# Nanobody mutations at the surface of a Legionellaceae ThiS protein

Target, the putative thiamine biosynthesis protein ThiS: MIIYINNQPLSLDSSCTLHEMLEQKNKSAAHIAIAINNQFIPKSMFCSTILQEGDRIDLITPMQGG

Starting nanobody: QVQLVESGGGSVQPGESLRLSCQASGRFFYPLMEAWYRQAPGKQRELVARIINGISETYGDSAWGRFTISRDNTRNTVYLQMTSLNVEDTAVYYCNGVFQDADDPDDIREYWGRGTQVTVSS

Computed backbone of the complex, before any changes:
């Protein structure tokens, strides 16, 4: 399935949680804000948030270059 | 910890302009994402405009070409400049923000303002 992270397409083998996607892509969940389809997702929800085809994910860090 | 206060709402006639303001106050924080949403009676709340890190702007379909979001970093204030208003723009407009605590980088929270009424009628 295809999702979009910061407007970049990403192919996933199957649906997974937001937490699993971050682990597969070696992305730290520390110090980032995440929105899916313009909805903020708190860290406590990462393991229970299931990604769906076409989801648009914004990963937002407070410091450029991080 | 962060408080969002909207202002600038009111009644205007079709074709007129309004500028909404949302001031963030509280302890030390960094704004990550700020947005304006609106909710008309009987409708779902919808995104009007969003700004990420004070730079990257996104607009909802209803706002495209007519509204502009901007940020004043010295005042910690986000603006929504609305032009060419019509009756369909009548709604309560809500300020939304996601902020990082300056002393605890893992403490990232979403906050909402109480809303400001915008009414467009002849």
């Amino acid at each position: 399935m295809i999702i979009y992270i910061n407007n970049q397409p990403l192919s996933l083998d199957s649906s997974c949680t937001l937490h699993e996607m971050l682990e597969q892509k070696n992305k730290s969940a520390a110090h980032i804000a995440i929105a899916i389809n313009n909805q903020f997702i708190p860290k406590s929800m990462f393991c229970s948030t299931i990604l769906q085809e076409g989801d648009r994910i914004d990963l937002i860090t407070p410091m450029q270059g991080g | 910890q962060v408080q969002l206060v909207e202002s600038g709402g009111g009644s205007v006639q079709p074709g007129e302009s309004l500028r909404l303001s949302c001031q963030a106050s509280g302890r030390f924080f960094y704004p990550l994402m700020e947005a304006w949403y609106r909710q008309a009676p009987g409708k779902q709340r919808e995104l009007v405009a969003r700004i990420i890190n004070g730079i990257s702007e996104t607009y909802g379909d209803s706002a495209w070409g007519r509204f502009t979001i901007s940020r004043d970093n010295t005042r910690n204030t986000v603006y929504l400049q609305m032009t060419s208003l019509n009756v369909e723009d009548t709604a309560v407009y809500y300020c939304n923000g996601v902020f990082q605590d300056a002393d605890d980088p893992d403490d990232i929270r979403e906050y909402w303002g109480r809303g400001t009424q915008v009414t467009v009628s002849s």

The site comprised target Ala30 to Ala33, Ala35, Asn38 to Phe40, Lys43, Asp58 and the C-terminal stretch from Ile60 to Gly66. Both chains were numbered sequentially, without an antibody numbering scheme. All complexes were modeled, and all binding outcomes were predicted rather than measured. Each candidate was built from and compared with the incumbent, the best design so far. The starting nanobody had no reliable pose.

## P105V+E110I

P105V+E110I, in CDR3, was predicted to bind more weakly. Neither it nor the start docked reliably, so contacts could not explain the difference.

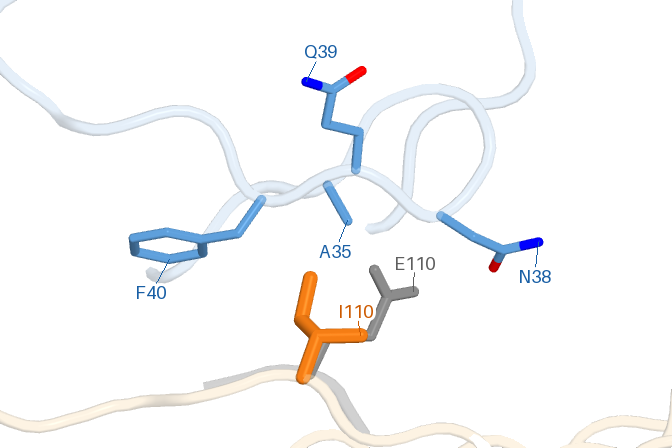
E110I near target Asn38, Gln39 and Phe40, with the old side chain gray, the new one orange and target residues blue. In every panel, a dashed line is a polar contact in that particular model; the text counts only contacts that most of the models share.

## I52V+N53K+I108R

Computed binding went down with I52V+N53K+I108R. Adding positive charge to CDR2 and CDR3 left the pose unresolved and the cause unclear.

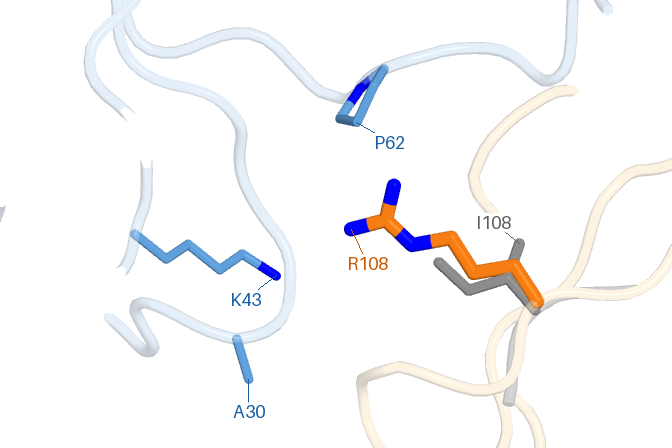
I108R near target Ala30, Lys43 and Pro62.

## L32F+M33Y

L32F+M33Y was predicted to bind more tightly and became the incumbent. A defined pose emerged: in CDR1, Phe32 lay against target His31, Ile32, Ala33, Ile60, Thr61 and Pro62, while Tyr33 met target Ile60. The rings plausibly suited this largely nonpolar patch, although their contributions were not separated.

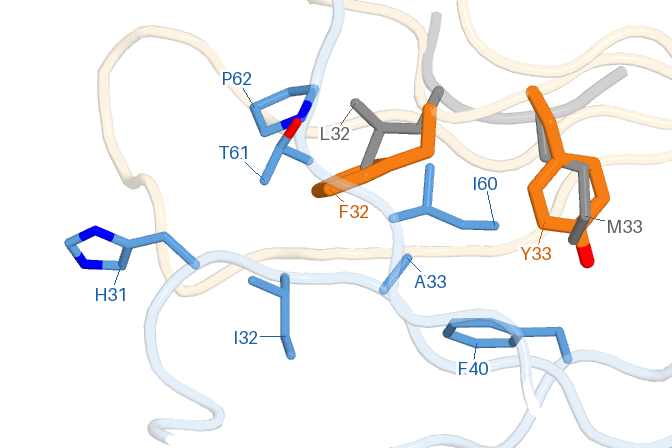
L32F+M33Y near target His31, Ala33, Ile60 and Pro62.

## R50P+D106N

R50P+D106N was expected to reduce affinity. In CDR2, Arg50 had hydrogen-bonded to target Asn38 and formed a salt bridge with target Asp58. In CDR3, Asp106 had done likewise with target His31 and Lys43, respectively. The candidate had no dependable pose, possibly because both charges were gone.

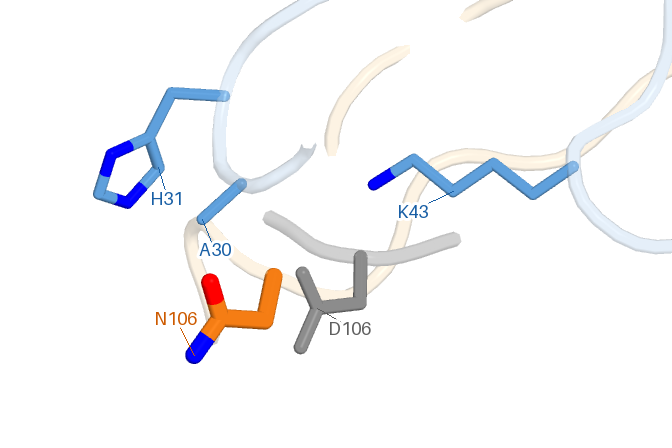
D106N near target Ala30, His31 and Lys43.

## R50E+P105H

Computed binding fell sharply with R50E+P105H, and docking became uncertain. Glutamate in place of Arg50 would probably repel target Asp58, while histidine replaced a compact proline that had rested on target His31.

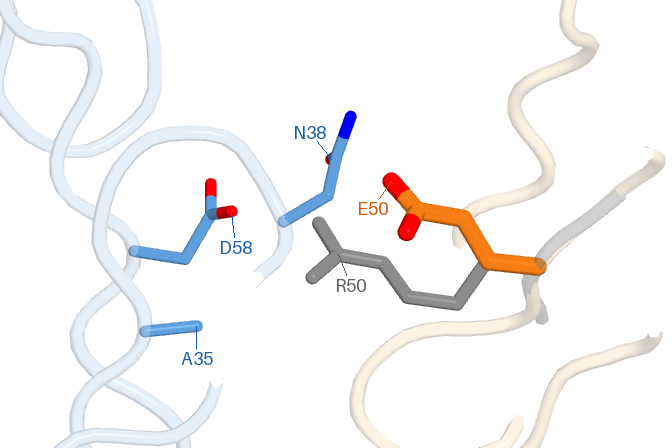
R50E near target Ala35, Asn38 and Asp58.

## Y30S+F32Q

Y30S+F32Q was predicted to diminish binding greatly. Tyr30 had touched target Gln64, and Phe32 had covered the nonpolar patch. With both CDR1 rings replaced by polar groups, no clear pose remained, consistent with a need for hydrophobic packing.

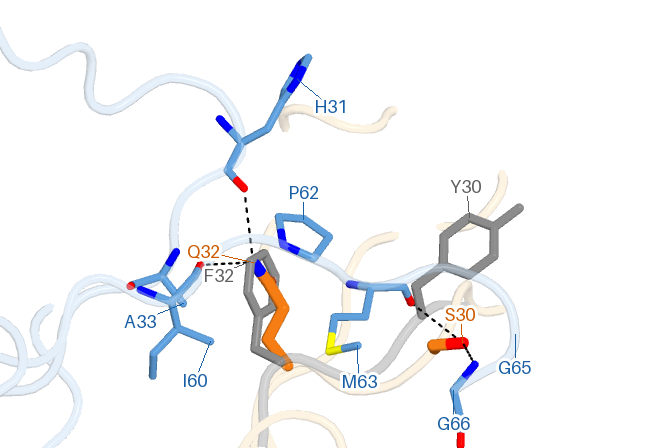
Y30S+F32Q near target His31, Ile60, Pro62 and Met63.

## P105T+E110W

P105T+E110W was predicted to bind much more weakly. Pro105 had contacted target His31 and Glu110 target Phe40, but the candidate could not be placed reliably. Altered loop shape or tryptophan's bulk may have been responsible.

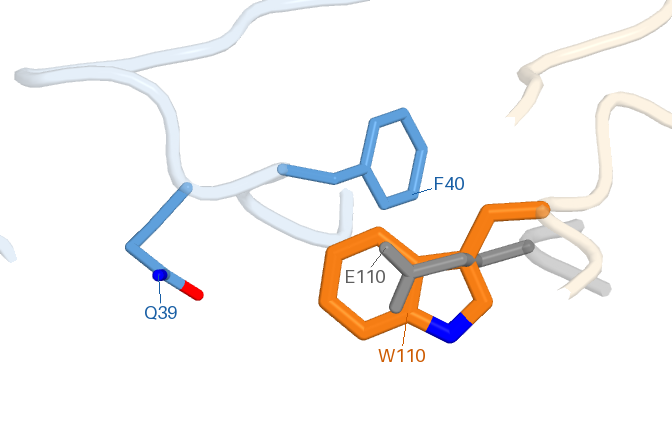
E110W near target Gln39 and Phe40.

## P31Y+F32R+N53S

Computed binding dropped with P31Y+F32R+N53S. Pro31 had made a backbone hydrogen bond with target Met63, and Asn53 had bonded to the target Thr61 backbone; neither replacement kept a steady contact. The pose shifted, and Arg32 paired with target Asp58. This apparently did not offset the losses, which included Asp106's bridge to target Lys43 and Ile108's packing against target Phe40.

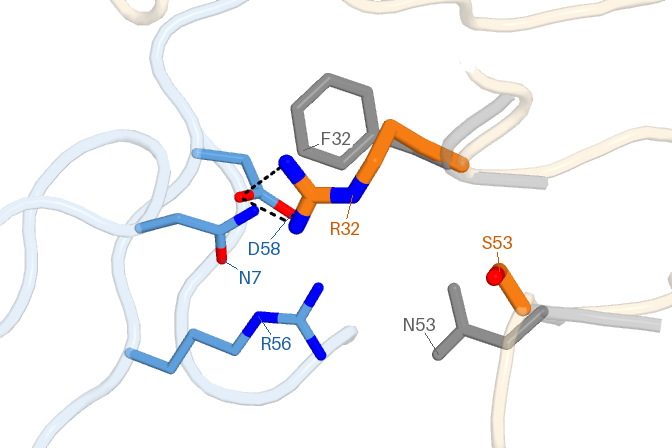
F32R+N53S near target Asn7, Arg56 and Asp58.

## Y30K+Y33H

Y30K+Y33H was expected to reduce affinity substantially. The tyrosines had touched target Gln64 and Ile60, respectively, and without them the pose was indeterminate. The smaller, more polar histidine may have been a poor partner for isoleucine.

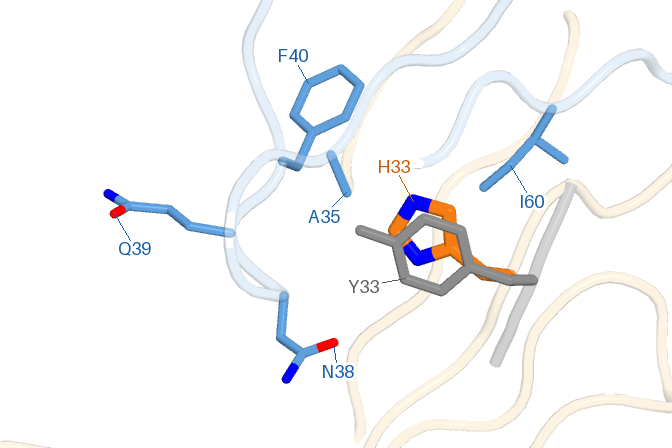
Y33H near target Ala35, Phe40 and Ile60.

## Y30F+P105A

Y30F+P105A left computed binding essentially unchanged, and the incumbent was retained. Phe30 touched target Met63 instead of Gln64, and Ala105 preserved the contact with target His31. Neither the tyrosine hydroxyl nor the proline ring appeared essential.

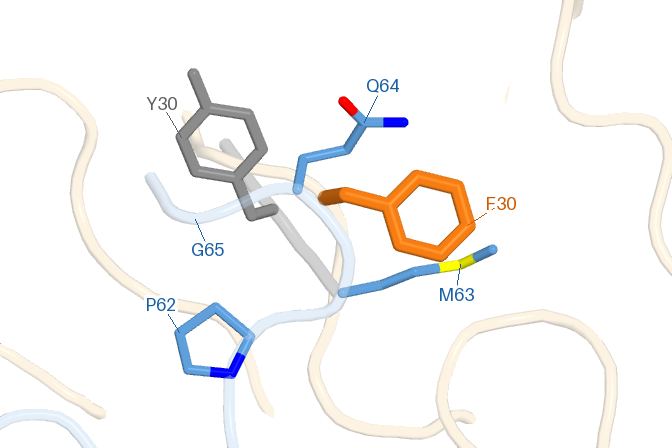
Y30F near target Pro62, Met63, Gln64 and Gly65.

## Y30M+N53Q+E110R

Y30M+N53Q+E110R was predicted to bind far more weakly. The original residues had engaged target Gln64, the Thr61 backbone and Phe40, respectively. No credible pose survived these changes across all three CDRs, leaving the cause unassigned.

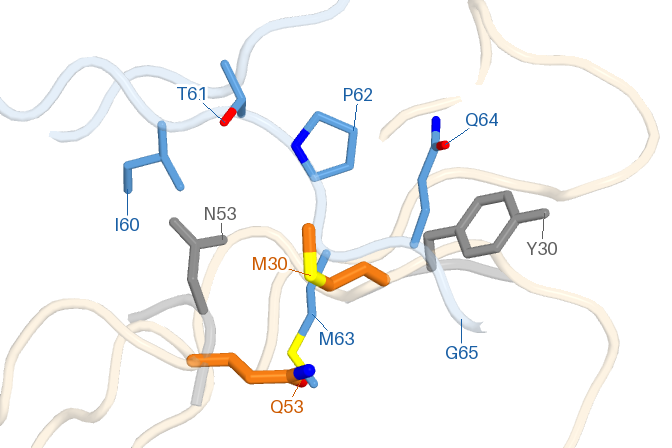
Y30M+N53Q near target Thr61, Pro62, Met63 and Gln64.

## F32L+Q100M

F32L+Q100M was predicted to diminish binding. Leu32 kept only target Pro62 from the patch that phenylalanine had covered, and Asp106 lost its hydrogen bond to target His31. In CDR3, Met100 touched target Pro62 as glutamine had, so the lost ring seemed the likelier cause.

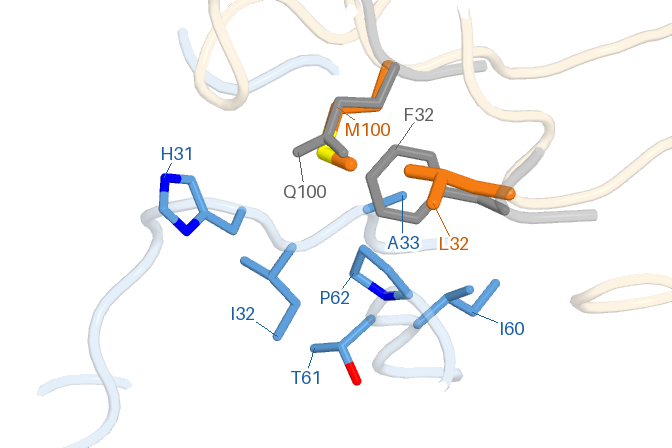
F32L+Q100M near target His31, Ile60 and Pro62.

## F32L+Y33M+Q100M

Computed binding also went down with F32L+Y33M+Q100M. Met33 reached target Ala35 and Phe40 as well as Ile60, Met100 added target His31, and further contacts appeared elsewhere. Leu32, however, again met only target Pro62, suggesting that scattered gains could not replace the ring.

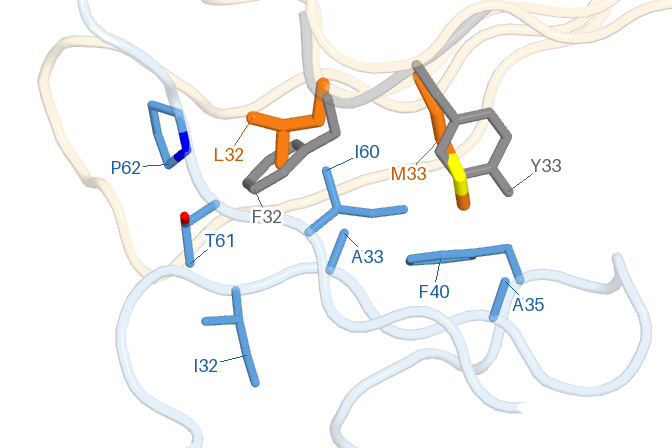
F32L+Y33M near target Ala35, Phe40, Ile60 and Pro62.

## I108L+E110L

I108L+E110L was expected to reduce affinity markedly. Ile108 had packed against target His31 and Phe40, with Glu110 also on Phe40. The pose became unreliable, hinting that greater hydrophobicity alone did not suit this part of CDR3.

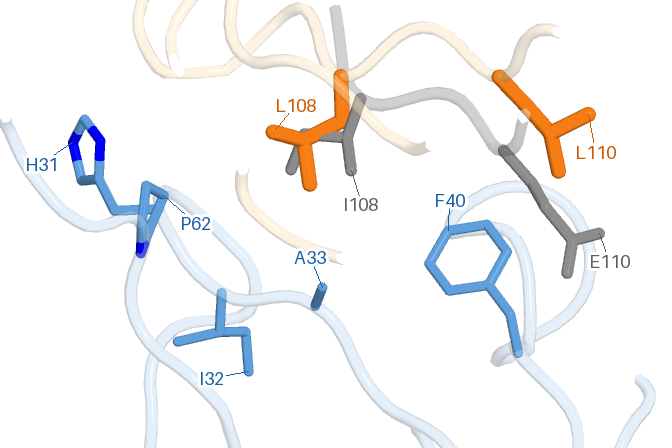
I108L+E110L near target His31, Ala33 and Phe40.

## P31S+Q100M+D106E

P31S+Q100M+D106E was predicted to boost binding and became the incumbent. Ser31 kept the backbone bond to target Met63 without proline's packing, and Met100 only grazed target His31 and Pro62. Glu106 retained the bridge to target Lys43 but not the His31 bond. Meanwhile, binder Phe29 gained backbone hydrogen bonds to target Gly65 and Gly66. Removing proline may have freed CDR1 to meet this tail, though no mutation was tested alone.

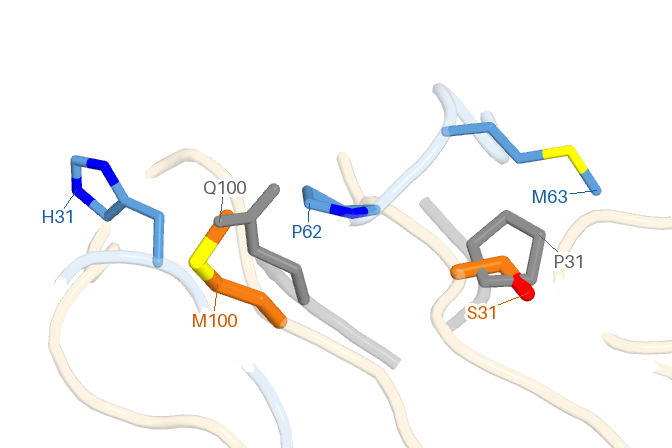
P31S+Q100M near target His31, Pro62 and Met63.

## F28R+F32L

F28R+F32L was predicted to bind more weakly. In CDR1, Arg28 lost phenylalanine's faint contact with target Gly66, and Phe29 released the tail. Leu32 reached only target Ile60 and Pro62, again suggesting that leucine underfilled the patch.

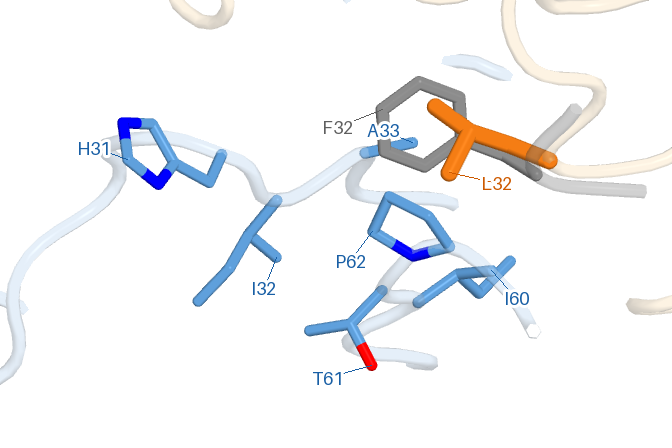
F32L near target His31, Ala33, Ile60 and Pro62.

## F29L+N53Y+E110N

Computed binding declined with F29L+N53Y+E110N. Leu29 kept the backbone bond to target Gly65 but lost the Gly66 bond and the ring's packing, while framework Asn76 also released target Gly65. Tyr53 settled against target Met63, which asparagine had only brushed, and Asn110 still met target Phe40. The tail contacts may have been less favorable overall, although binder Phe28 gained packing there.

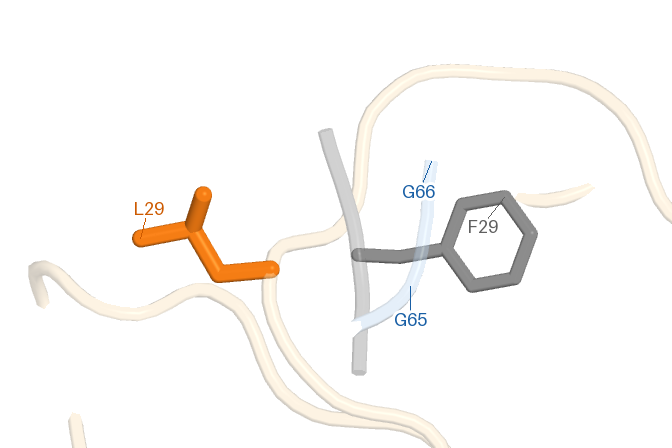
F29L near target Gly65 and Gly66.

## I108F+R109S

I108F+R109S was predicted to diminish binding severely. Ile108 had contacted target His31 and Phe40, whereas Arg109 had only skimmed Phe40. No stable placement emerged; the larger ring may have fitted poorly, or arginine may have supported CDR3.

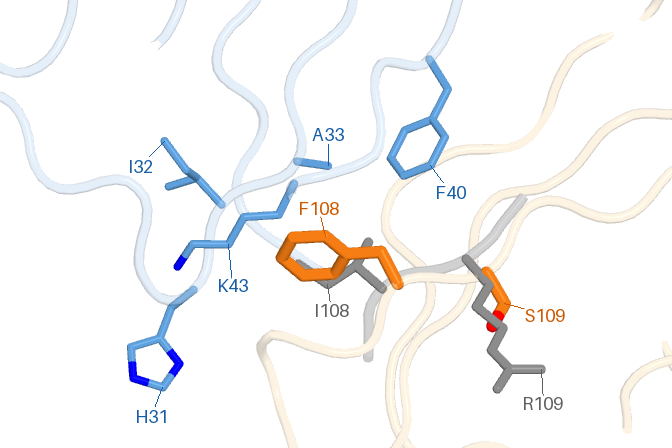
I108F+R109S near target His31, Phe40 and Lys43.

## Y30R+A102L

Y30R+A102L was expected to enhance affinity and became the incumbent. Tyr30 had packed along target Pro62 to Gln64, whereas Arg30 only lightly touched Pro62 to Gly66. CDR3 position 102 made no steady contact before or after. Ser31 and Asn53 gained packing on target Met63, and Met100 on target Pro62, while Phe29 lost its tail bonds. Any benefit was therefore probably indirect.

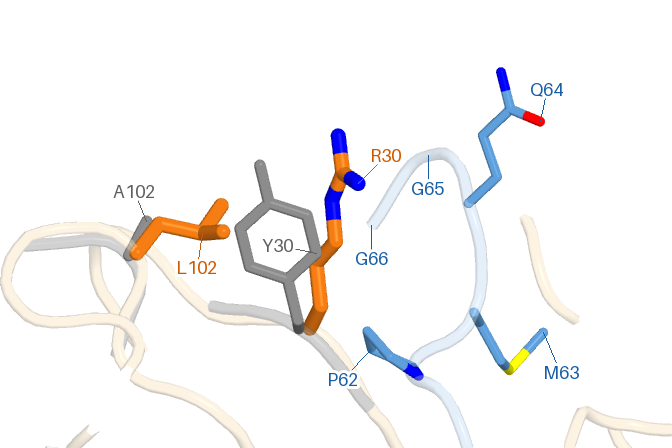
Y30R+A102L with target Pro62 to Gly66.

## The final design

The best design overall carried Y30R+P31S+L32F+M33Y+Q100M+A102L+D106E. It was predicted to bind far more tightly than the start, with moderate confidence in the modeled interface.

Final nanobody: QVQLVESGGGSVQPGESLRLSCQASGRFFRSFYEAWYRQAPGKQRELVARIINGISETYGDSAWGRFTISRDNTRNTVYLQMTSLNVEDTAVYYCNGVFMDLDDPEDIREYWGRGTQVTVSS

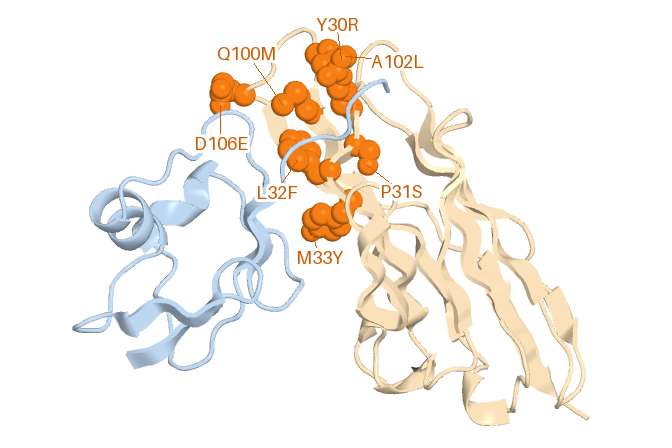
The final complex, with the target pale blue, the binder pale orange and side chains differing from the start as orange spheres.

## What the predictions favored

The predictions favored an aromatic core, with binder Phe32 spanning target His31 to Ala33 and Ile60 to Pro62, and binder Tyr33 and Ile52 against target Ile60. Complementary charges accompanied it: binder Arg50 for target Asp58, and an acid at binder position 106 for target Lys43.

Binder Ser31 and Asn53 supplied hydrogen bonds to the target Met63 and Thr61 backbones, and framework Arg71 and Asn73 packed against Met63. Framework Tyr37 and Leu47 met target Asn38. In CDR3, Val98, Ile108 and Glu110 covered target Phe40, while Met100 and a compact residue at 105 met target His31. Bonds to the target's terminal glycines appeared dispensable.

The predictions disfavored replacing binder Phe32 with leucine or polar residues, removing the paired charges, or substituting Ile108 or Glu110, even with hydrophobic side chains. Because every candidate combined mutations, these preferences remained inferences.